# Reading a minibinder's interface, one variant at a time

The starting design is a 69-residue minibinder that lays two helices against a mitochondrial import inner membrane translocase subunit. Every structure and outcome here is computed rather than measured, so the predicted effects on binding may be mistaken.

Target sequence: MSALTSESLTDKEKSEFMQQIKQEFAIASAQEMLSKMSEKCFKKCVVRPGTSLDSSEQKCVAMCMDRYMDAFNLVSKTYSARIQREHNRM

Starting design: DDDDDDDRRRSLRKLLEIVKPFVVRLFKLLLGDDDDDDDDDDEEQEALAEKEAKKFIAEFQEKRKESRQ

Predicted complex (target, then binder):
Amino acid sequence: MSALTSESLTDKEKSEFMQQIKQEFAIASAQEMLSKMSEKCFKKCVVRPGTSLDSSEQKCVAMCMDRYMDAFNLVSKTYSARIQREHNRM
Amino acid sequence: DDDDDDDRRRSLRKLLEIVKPFVVRLFKLLLGDDDDDDDDDDEEQEALAEKEAKKFIAEFQEKRKESRQ
Repeated sequence: MSALTSESLTDKEKSEFMQQIKQEFAIASAQEMLSKMSEKCFKKCVVRPGTSLDSSEQKCVAMCMDRYMDAFNLVSKTYSARIQREHNRM
Repeated sequence: DDDDDDDRRRSLRKLLEIVKPFVVRLFKLLLGDDDDDDDDDDEEQEALAEKEAKKFIAEFQEKRKESRQ
């Protein structure tokens, strides 16, 4: 049974292929952003090496990632969140 | 020794719970809003987000060891 001809893709197969390409692009972009967050947030949030992360460090990482997400939103989408980002930066 | 590993596993799991929704939201921004919303594909997207969150946590652990020096 011939399983596959690349010229006769159904609409469902085309949609799945386009989603896969979008996912690969999103993964690469996320990896880059996560790498930057890892470097910056570690210097800010990791105070005591050698132990597990406590709640304070976990909160610090979460807030640090939130700031990076806010910057990314400004670039990729007009998300008109009012002036709240200035308060969260503290 | 096993107690230290259990504490690390518990802390890594908590960190994963914090990072995973963040990565999911990042994927939604990069892929665009899906108005169609049928969520059958959510399991694949969530698995990808979990994979990237675990990678982030592994890098976090590596940088934490380097900071000890």

The binder's first helix runs along a mostly helical surface. Its I18, V19 and F22 cover the stretch from target Q58 to M69, while its L26, F27, L30 and L31 meet a largely nonpolar patch that includes target A26, I27, A30 and M33. On the second helix, binder F56 rests on target L34, S38 and M65, and binder F60 sits beside target F42. Binder R64 and R68 reach a target loop spanning P49 to L53.

Each variant is built on, and compared with, the best design so far, called the reference. Changes always refer to binder positions.

## Variant 1

Q: What does R8L, early in the first helix, do to the design?

A: It is superior by the score and becomes the reference. The arginine only grazes G50 and S52 in the target loop, whereas the leucine settles against S52. Elsewhere, binder L15 trades target L53 for V61, binder R64 also leaves L53, binder S67 meets target F42, and binder R68 gains a hydrogen bond to the backbone of target G50. A compact, uncharged side chain may let this end of the binder seat more comfortably.

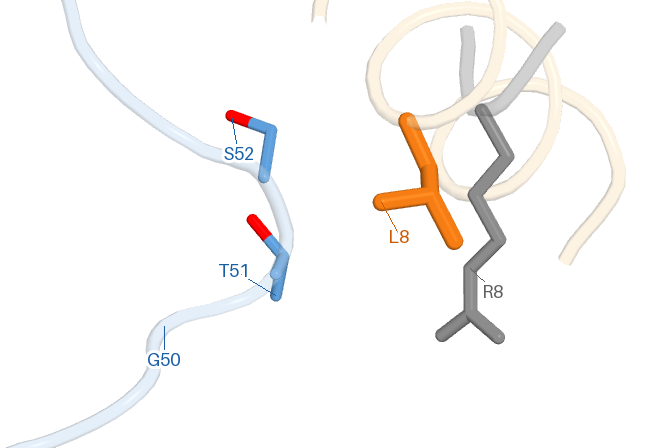
R8L beside target G50, T51 and S52, with the old side chain in gray, the new one in orange and the target's residues in blue. Throughout, dashed lines are the polar contacts of just the one model drawn; the text counts only contacts that most of the models share.

## Variant 2

Q: How does K63E, in the second helix, compare with the reference?

A: By the score it is far inferior, and K63 stays. The lysine lies against target S38, E39 and F42; with glutamate, the complex cannot be modelled with confidence. The likely reason is that a negative charge replaces a positive one next to the target's acidic E39. Glutamate also offers less hydrocarbon to lay against the ring of target F42.

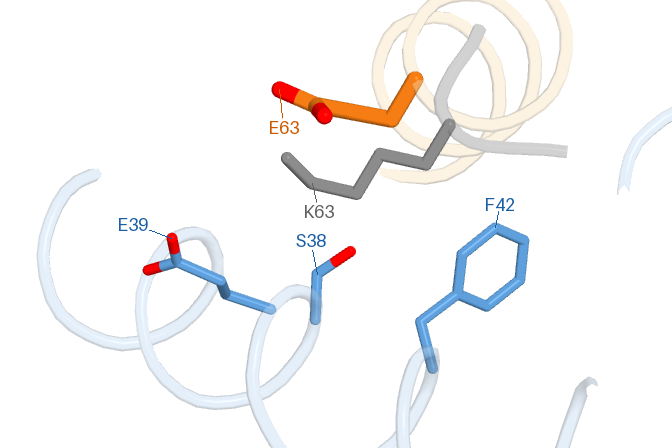
K63E with target S38, E39 and F42.

## Variant 3

Q: What happens when F60I puts a branched side chain in the second helix?

A: This variant is far inferior by the score and is set aside. The phenylalanine touches target F42, V46, L53 and V61, a nonpolar cluster. The isoleucine version has no dependable placement, so its contacts are unknown. Its shorter reach may forfeit packing that this particular reference relies on.

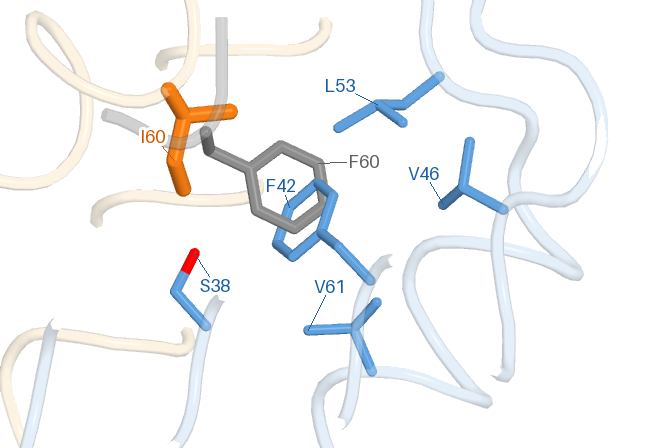
F60I with target S38, F42, V46, L53 and V61.

## Variant 4

Q: How does the design fare with L26P in the first helix?

A: The score marks it as far inferior, so L26 remains. The leucine nestles among target A30, M33 and M69, and the prediction finds no reliable arrangement with proline. Proline lacks both leucine's reach and the backbone NH that a helix uses for hydrogen bonding, so it probably disturbs the helix as well as the packing.

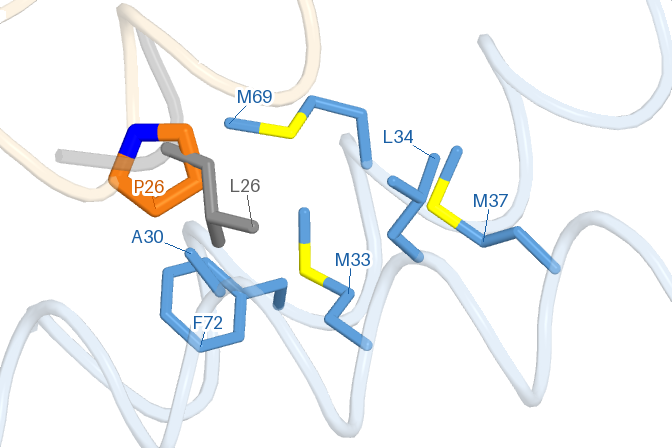
L26P with target A30, M33, L34, M37, M69 and F72.

## Variant 5

Q: What follows from pairing R25K with F27N, both in the first helix?

A: The pair is inferior by the score, and neither change is kept. Binder R25 only brushes target M69, and lysine is similarly loose near target D66 and M69. Binder F27 rests on target I27 and A30, while asparagine hardly reaches A30. Binder E52 also loses its hydrogen bond and packing with target Q31, and binder R68 leaves target P49. A polar amide may suit this nonpolar patch poorly, but the two changes cannot be judged separately.

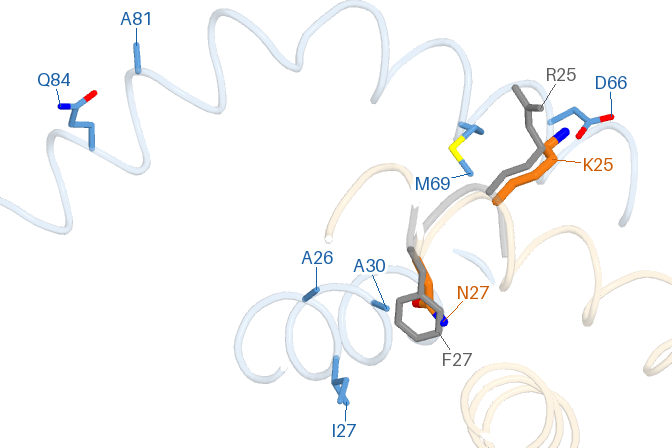
R25K and F27N with target A26, I27, A30, D66 and M69 among the residues drawn.

## Variant 6

Q: And if that phenylalanine is changed alone, as F27L?

A: The result is about level by the score, and the reference keeps F27. Leucine gives up target I27 and only skims A30, while binder E59 picks up a contact with target S35. The ring's packing therefore looks dispensable. Its loss alone is unlikely to explain the previous variant, where polarity or R25K may matter more.

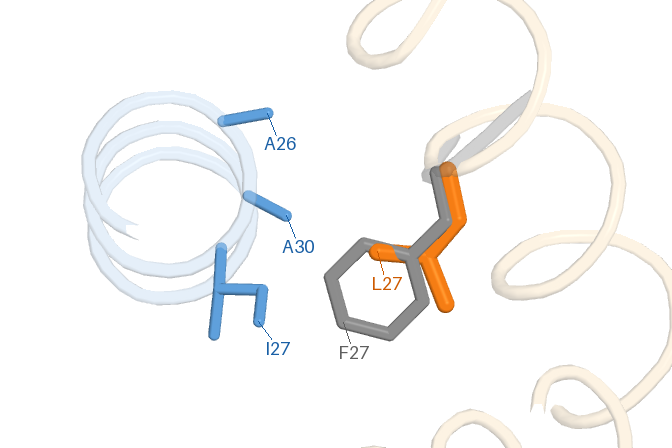
F27L with target A26, I27 and A30.

## Variant 7

Q: What is the effect of two aromatic changes, L26Y and R68W?

A: Together they are far inferior by the score and are dropped. In the reference, binder L26 fits among target A30, M33 and M69, and binder R68 lies on target P49 while hydrogen bonding to the G50 backbone. Neither replacement can be placed with confidence. Tyrosine may crowd the leucine's site, and tryptophan may be unable to reproduce arginine's reach to the loop; either could be responsible.

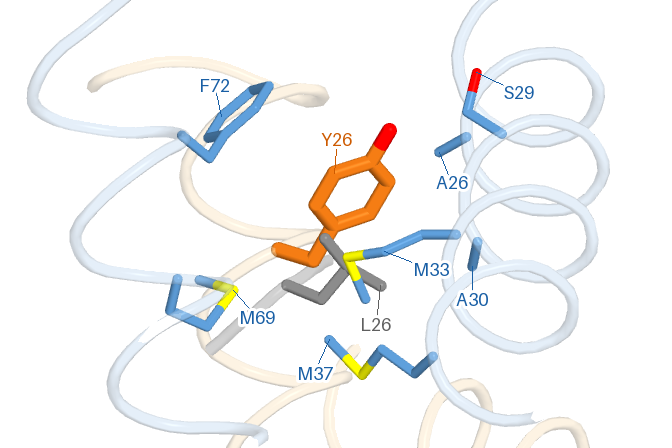
L26Y with target A26, S29, A30, M33, M37, M69 and F72.

## Variant 8

Q: How does the larger ring of F60W compare?

A: It is inferior by the score, though less severely than F60I on the same reference, and is not adopted. Phenylalanine's contacts with target F42, V46, L53 and V61 give way to an uncertain model. Tryptophan may be too bulky for the cluster, which suggests that nonpolar character alone does not ensure a fit.

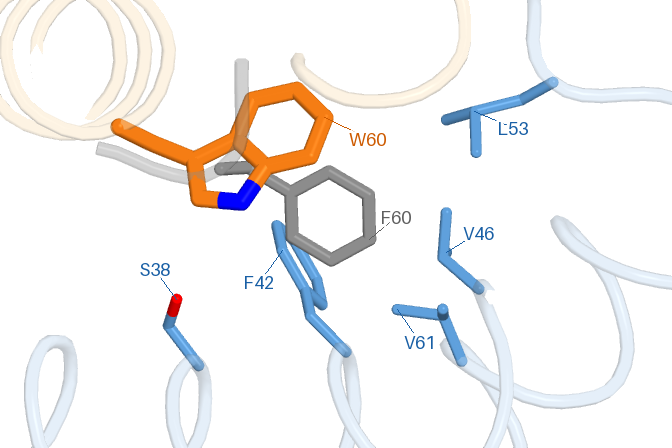
F60W with target S38, F42, V46, L53 and V61.

## Variant 9

Q: What does F56H do, one turn earlier in the second helix?

A: Histidine proves far inferior by the score, so F56 is retained. The phenylalanine sits against target L34, M37, S38 and M65, and the histidine variant yields no trustworthy complex. A smaller ring with two polar nitrogens is probably a poor match for surroundings made mostly of leucine and methionine.

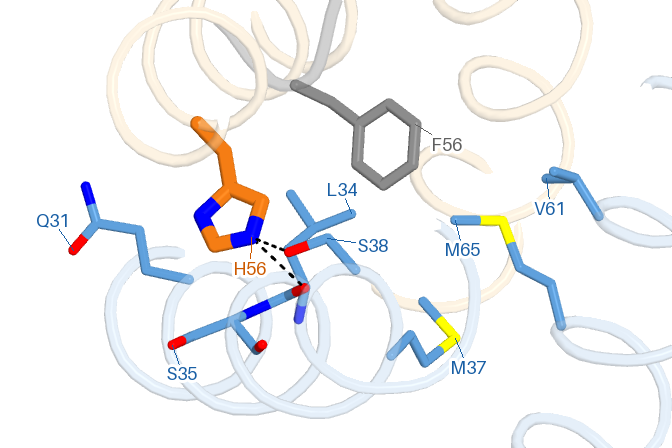
F56H with target Q31, L34, S35, M37, S38, V61 and M65.

## Variant 10

Q: Where do L31P and R68F leave the design?

A: They leave it inferior by the score, and the reference stands. Binder L31, at the end of the first helix, touches target Q23 and A26; binder R68 holds target P49 and G50. The variant's position on the target is uncertain. Proline could distort the helix end, and phenylalanine has no side-chain hydrogen bond donor for the loop, but the cost cannot be assigned to either.

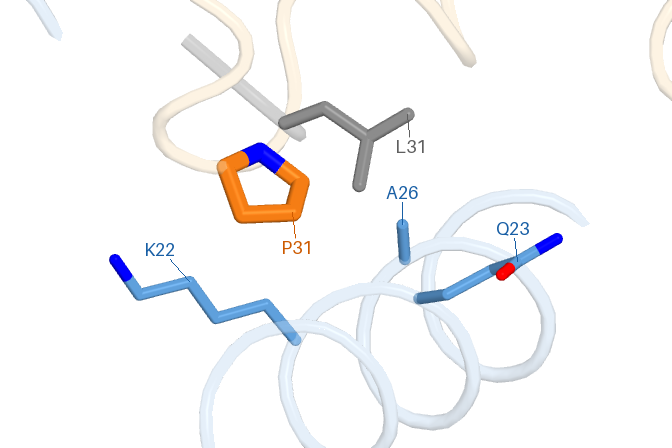
L31P with target K22, Q23 and A26.

## Variant 11

Q: What comes of D7P, near the start of the first helix?

A: By the score it is essentially unchanged, and D7 stays. Aspartate and proline each make only glancing contact with target S52. Proline is generally easier to accommodate near a helix's beginning, and there is little contact here to lose, which may explain the contrast with L26P.

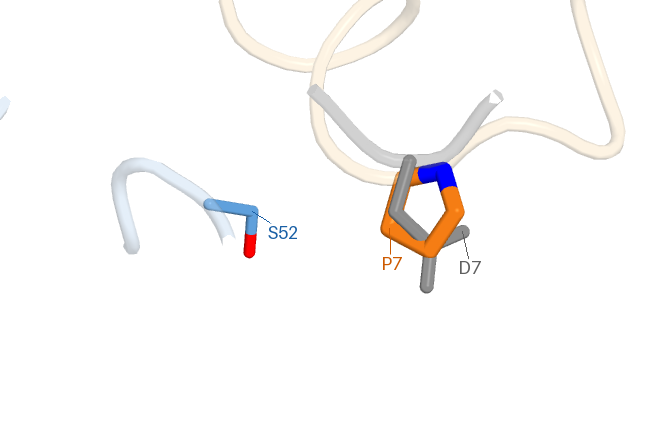
D7P beside target S52.

## Variant 12

Q: How do E52Y and S67H, both in the second helix, perform together?

A: They roughly tie with the reference by the score and are not carried forward. Binder E52 hydrogen bonds to and lies against target Q31; tyrosine loses the bond but contacts both target I27 and Q31. Histidine at binder position 67 touches target F42 and P49, just as serine does. Binder R25 also gains a salt bridge to target D66. Gains and losses may cancel, and the bond to Q31 does not appear essential.

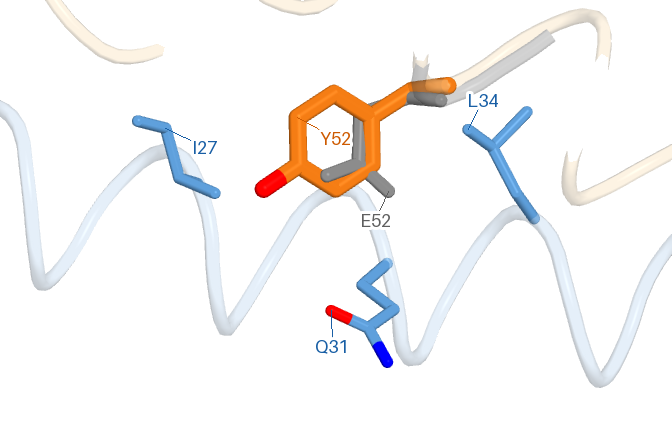
E52Y with target I27, Q31 and L34.

## Variant 13

Q: What do I18Y and F22R, a turn apart in the first helix, bring?

A: The combination is superior by the score and becomes the new reference. Binder I18 touches just target A62, whereas tyrosine spreads across target Q58, K59 and A62. Arginine at binder position 22 preserves phenylalanine's contacts with target M65, D66 and M69, adds A62, and forms a salt bridge with D66. Binder L29 gains target M69 and binder F56 gains target V61, while binder S67 leaves target P49.

Arginine seems well suited to this mixed surface, since its stem can lie on the methionines while its tip pairs with the acid. The tyrosine's broader coverage may contribute too, and neither change is tested alone.

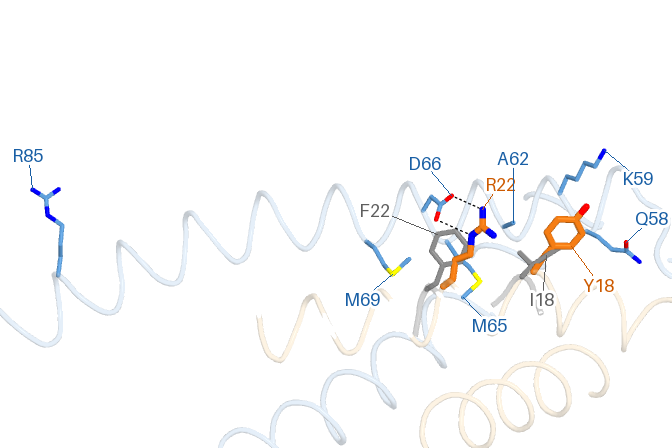
I18Y and F22R with target Q58, K59, A62, M65, D66 and M69 among the residues drawn.

## Variant 14

Q: What if Y18I restores the isoleucine while F60M alters the second helix?

A: The variant is inferior by the score, so Y18 and F60 remain. Isoleucine keeps target Q58 and A62 but loses K59. Methionine keeps target F42 and V61 and adds S38, but loses V46 and L53. Binder L15 pulls away from target Q58 and V61, and binder S11 stops packing against target L53. In return, S11 hydrogen bonds to target Q58 and binder R64 meets target G50. Thinner packing around binder positions 15 and 18 may be the cost, though the methionine could also be responsible.

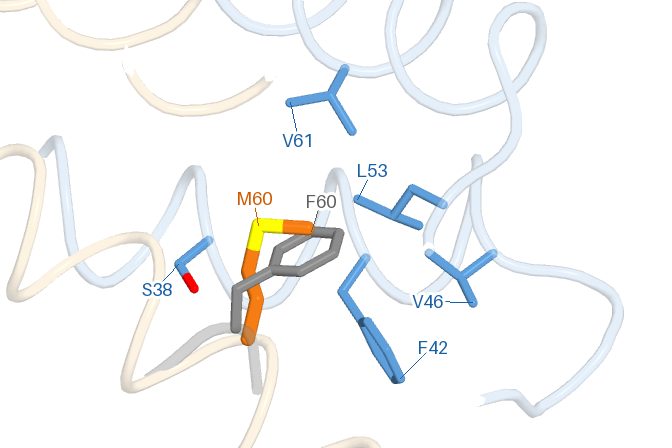
F60M with target S38, F42, V46, L53 and V61.

## Variant 15

Q: How does the first helix respond to L12R with R22L?

A: The score ranks this pair far inferior, and both changes are discarded. Binder L12 scarcely touches target L53, while binder R22 covers target A62, M65, D66 and M69. No convincing complex emerges for the variant. Leucine cannot form the salt bridge to D66, but earlier references manage without it using phenylalanine. Leucine's smaller surface, or the new charge near target L53, may therefore matter as well.

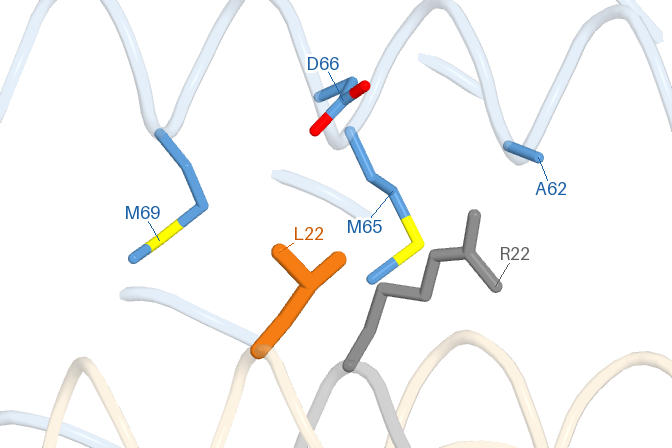
R22L with target A62, M65, D66 and M69.

## Variant 16

Q: What happens with D1S at the binder's tip, combined with F60I?

A: This pair is superior by the score and is carried forward. Neither aspartate nor serine at binder position 1 makes lasting contact with the target. Isoleucine keeps target F42 and adds S38, but gives up V46, L53 and V61. Next door, binder E59 gains a hydrogen bond to target S38.

F60I alone is far inferior in variant 3, and these contacts do not fully explain the reversal. Binder Y18 and R22 are now present and may anchor the design well enough to permit a smaller side chain. D1S could also contribute, so isoleucine cannot take the credit by itself.

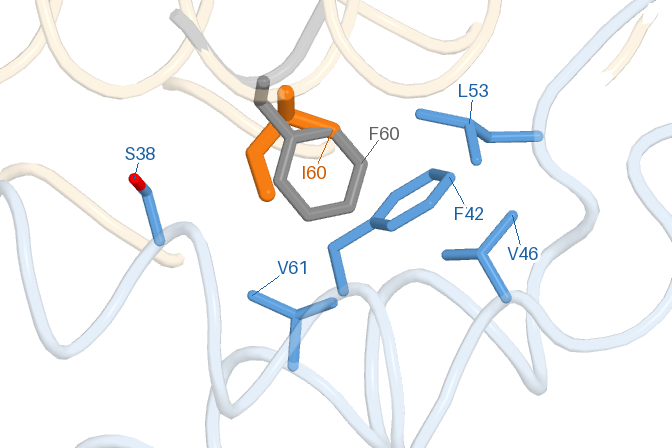
F60I with target S38, F42, V46, L53 and V61.

## The final design

The best design overall is variant 16, which carries D1S, R8L, I18Y, F22R and F60I. It is far superior to the start by the score, and its interface is predicted with confidence.

Final sequence: SDDDDDDLRRSLRKLLEYVKPRVVRLFKLLLGDDDDDDDDDDEEQEALAEKEAKKFIAEIQEKRKESRQ

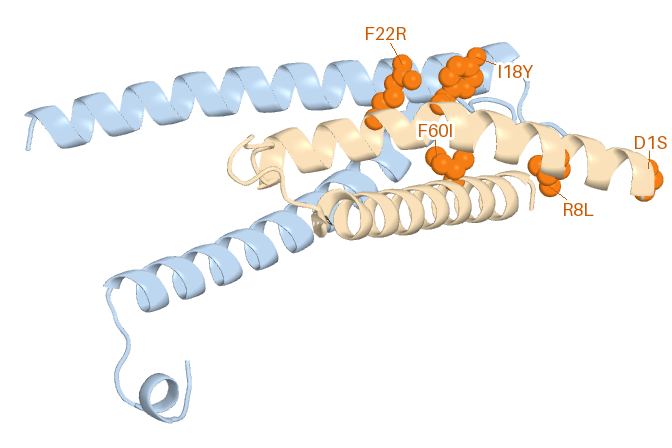
The whole final complex, with the target in pale blue, the binder in pale orange and the side chains that differ from the start as orange spheres.

## What this target wants from a binder

The predictions favor a nonpolar core, with binder L26 against target A30, M33, L34 and M69, and binder F56 against target L34, M37, V61 and M65. Proline at position 26 and histidine at position 56 are best avoided.

Around that core, they favor side chains that combine packing with suitable charge or polarity. Binder Y18 and R22 work as a pair on the target helix from Q58 to M69, with R22 bridging to D66; in the final model, binder R25 also pairs with target D66 and D70. Binder K63 suits target E39 and F42, where glutamate is strongly disfavored.

At the target loop, the predictions favor leucine over arginine at binder position 8. Binder R68 hydrogen bonds to the loop's backbone and is worth keeping, although its aromatic replacements are only tested alongside other changes.

Binder positions 7, 27, 52 and 67 tolerate some substitution without a predicted gain. Position 60 needs a nonpolar side chain against target F42 whose shape suits the rest of the design: phenylalanine is favored over isoleucine and tryptophan in the earlier background, and isoleucine is favored only in the company of S1, Y18 and R22.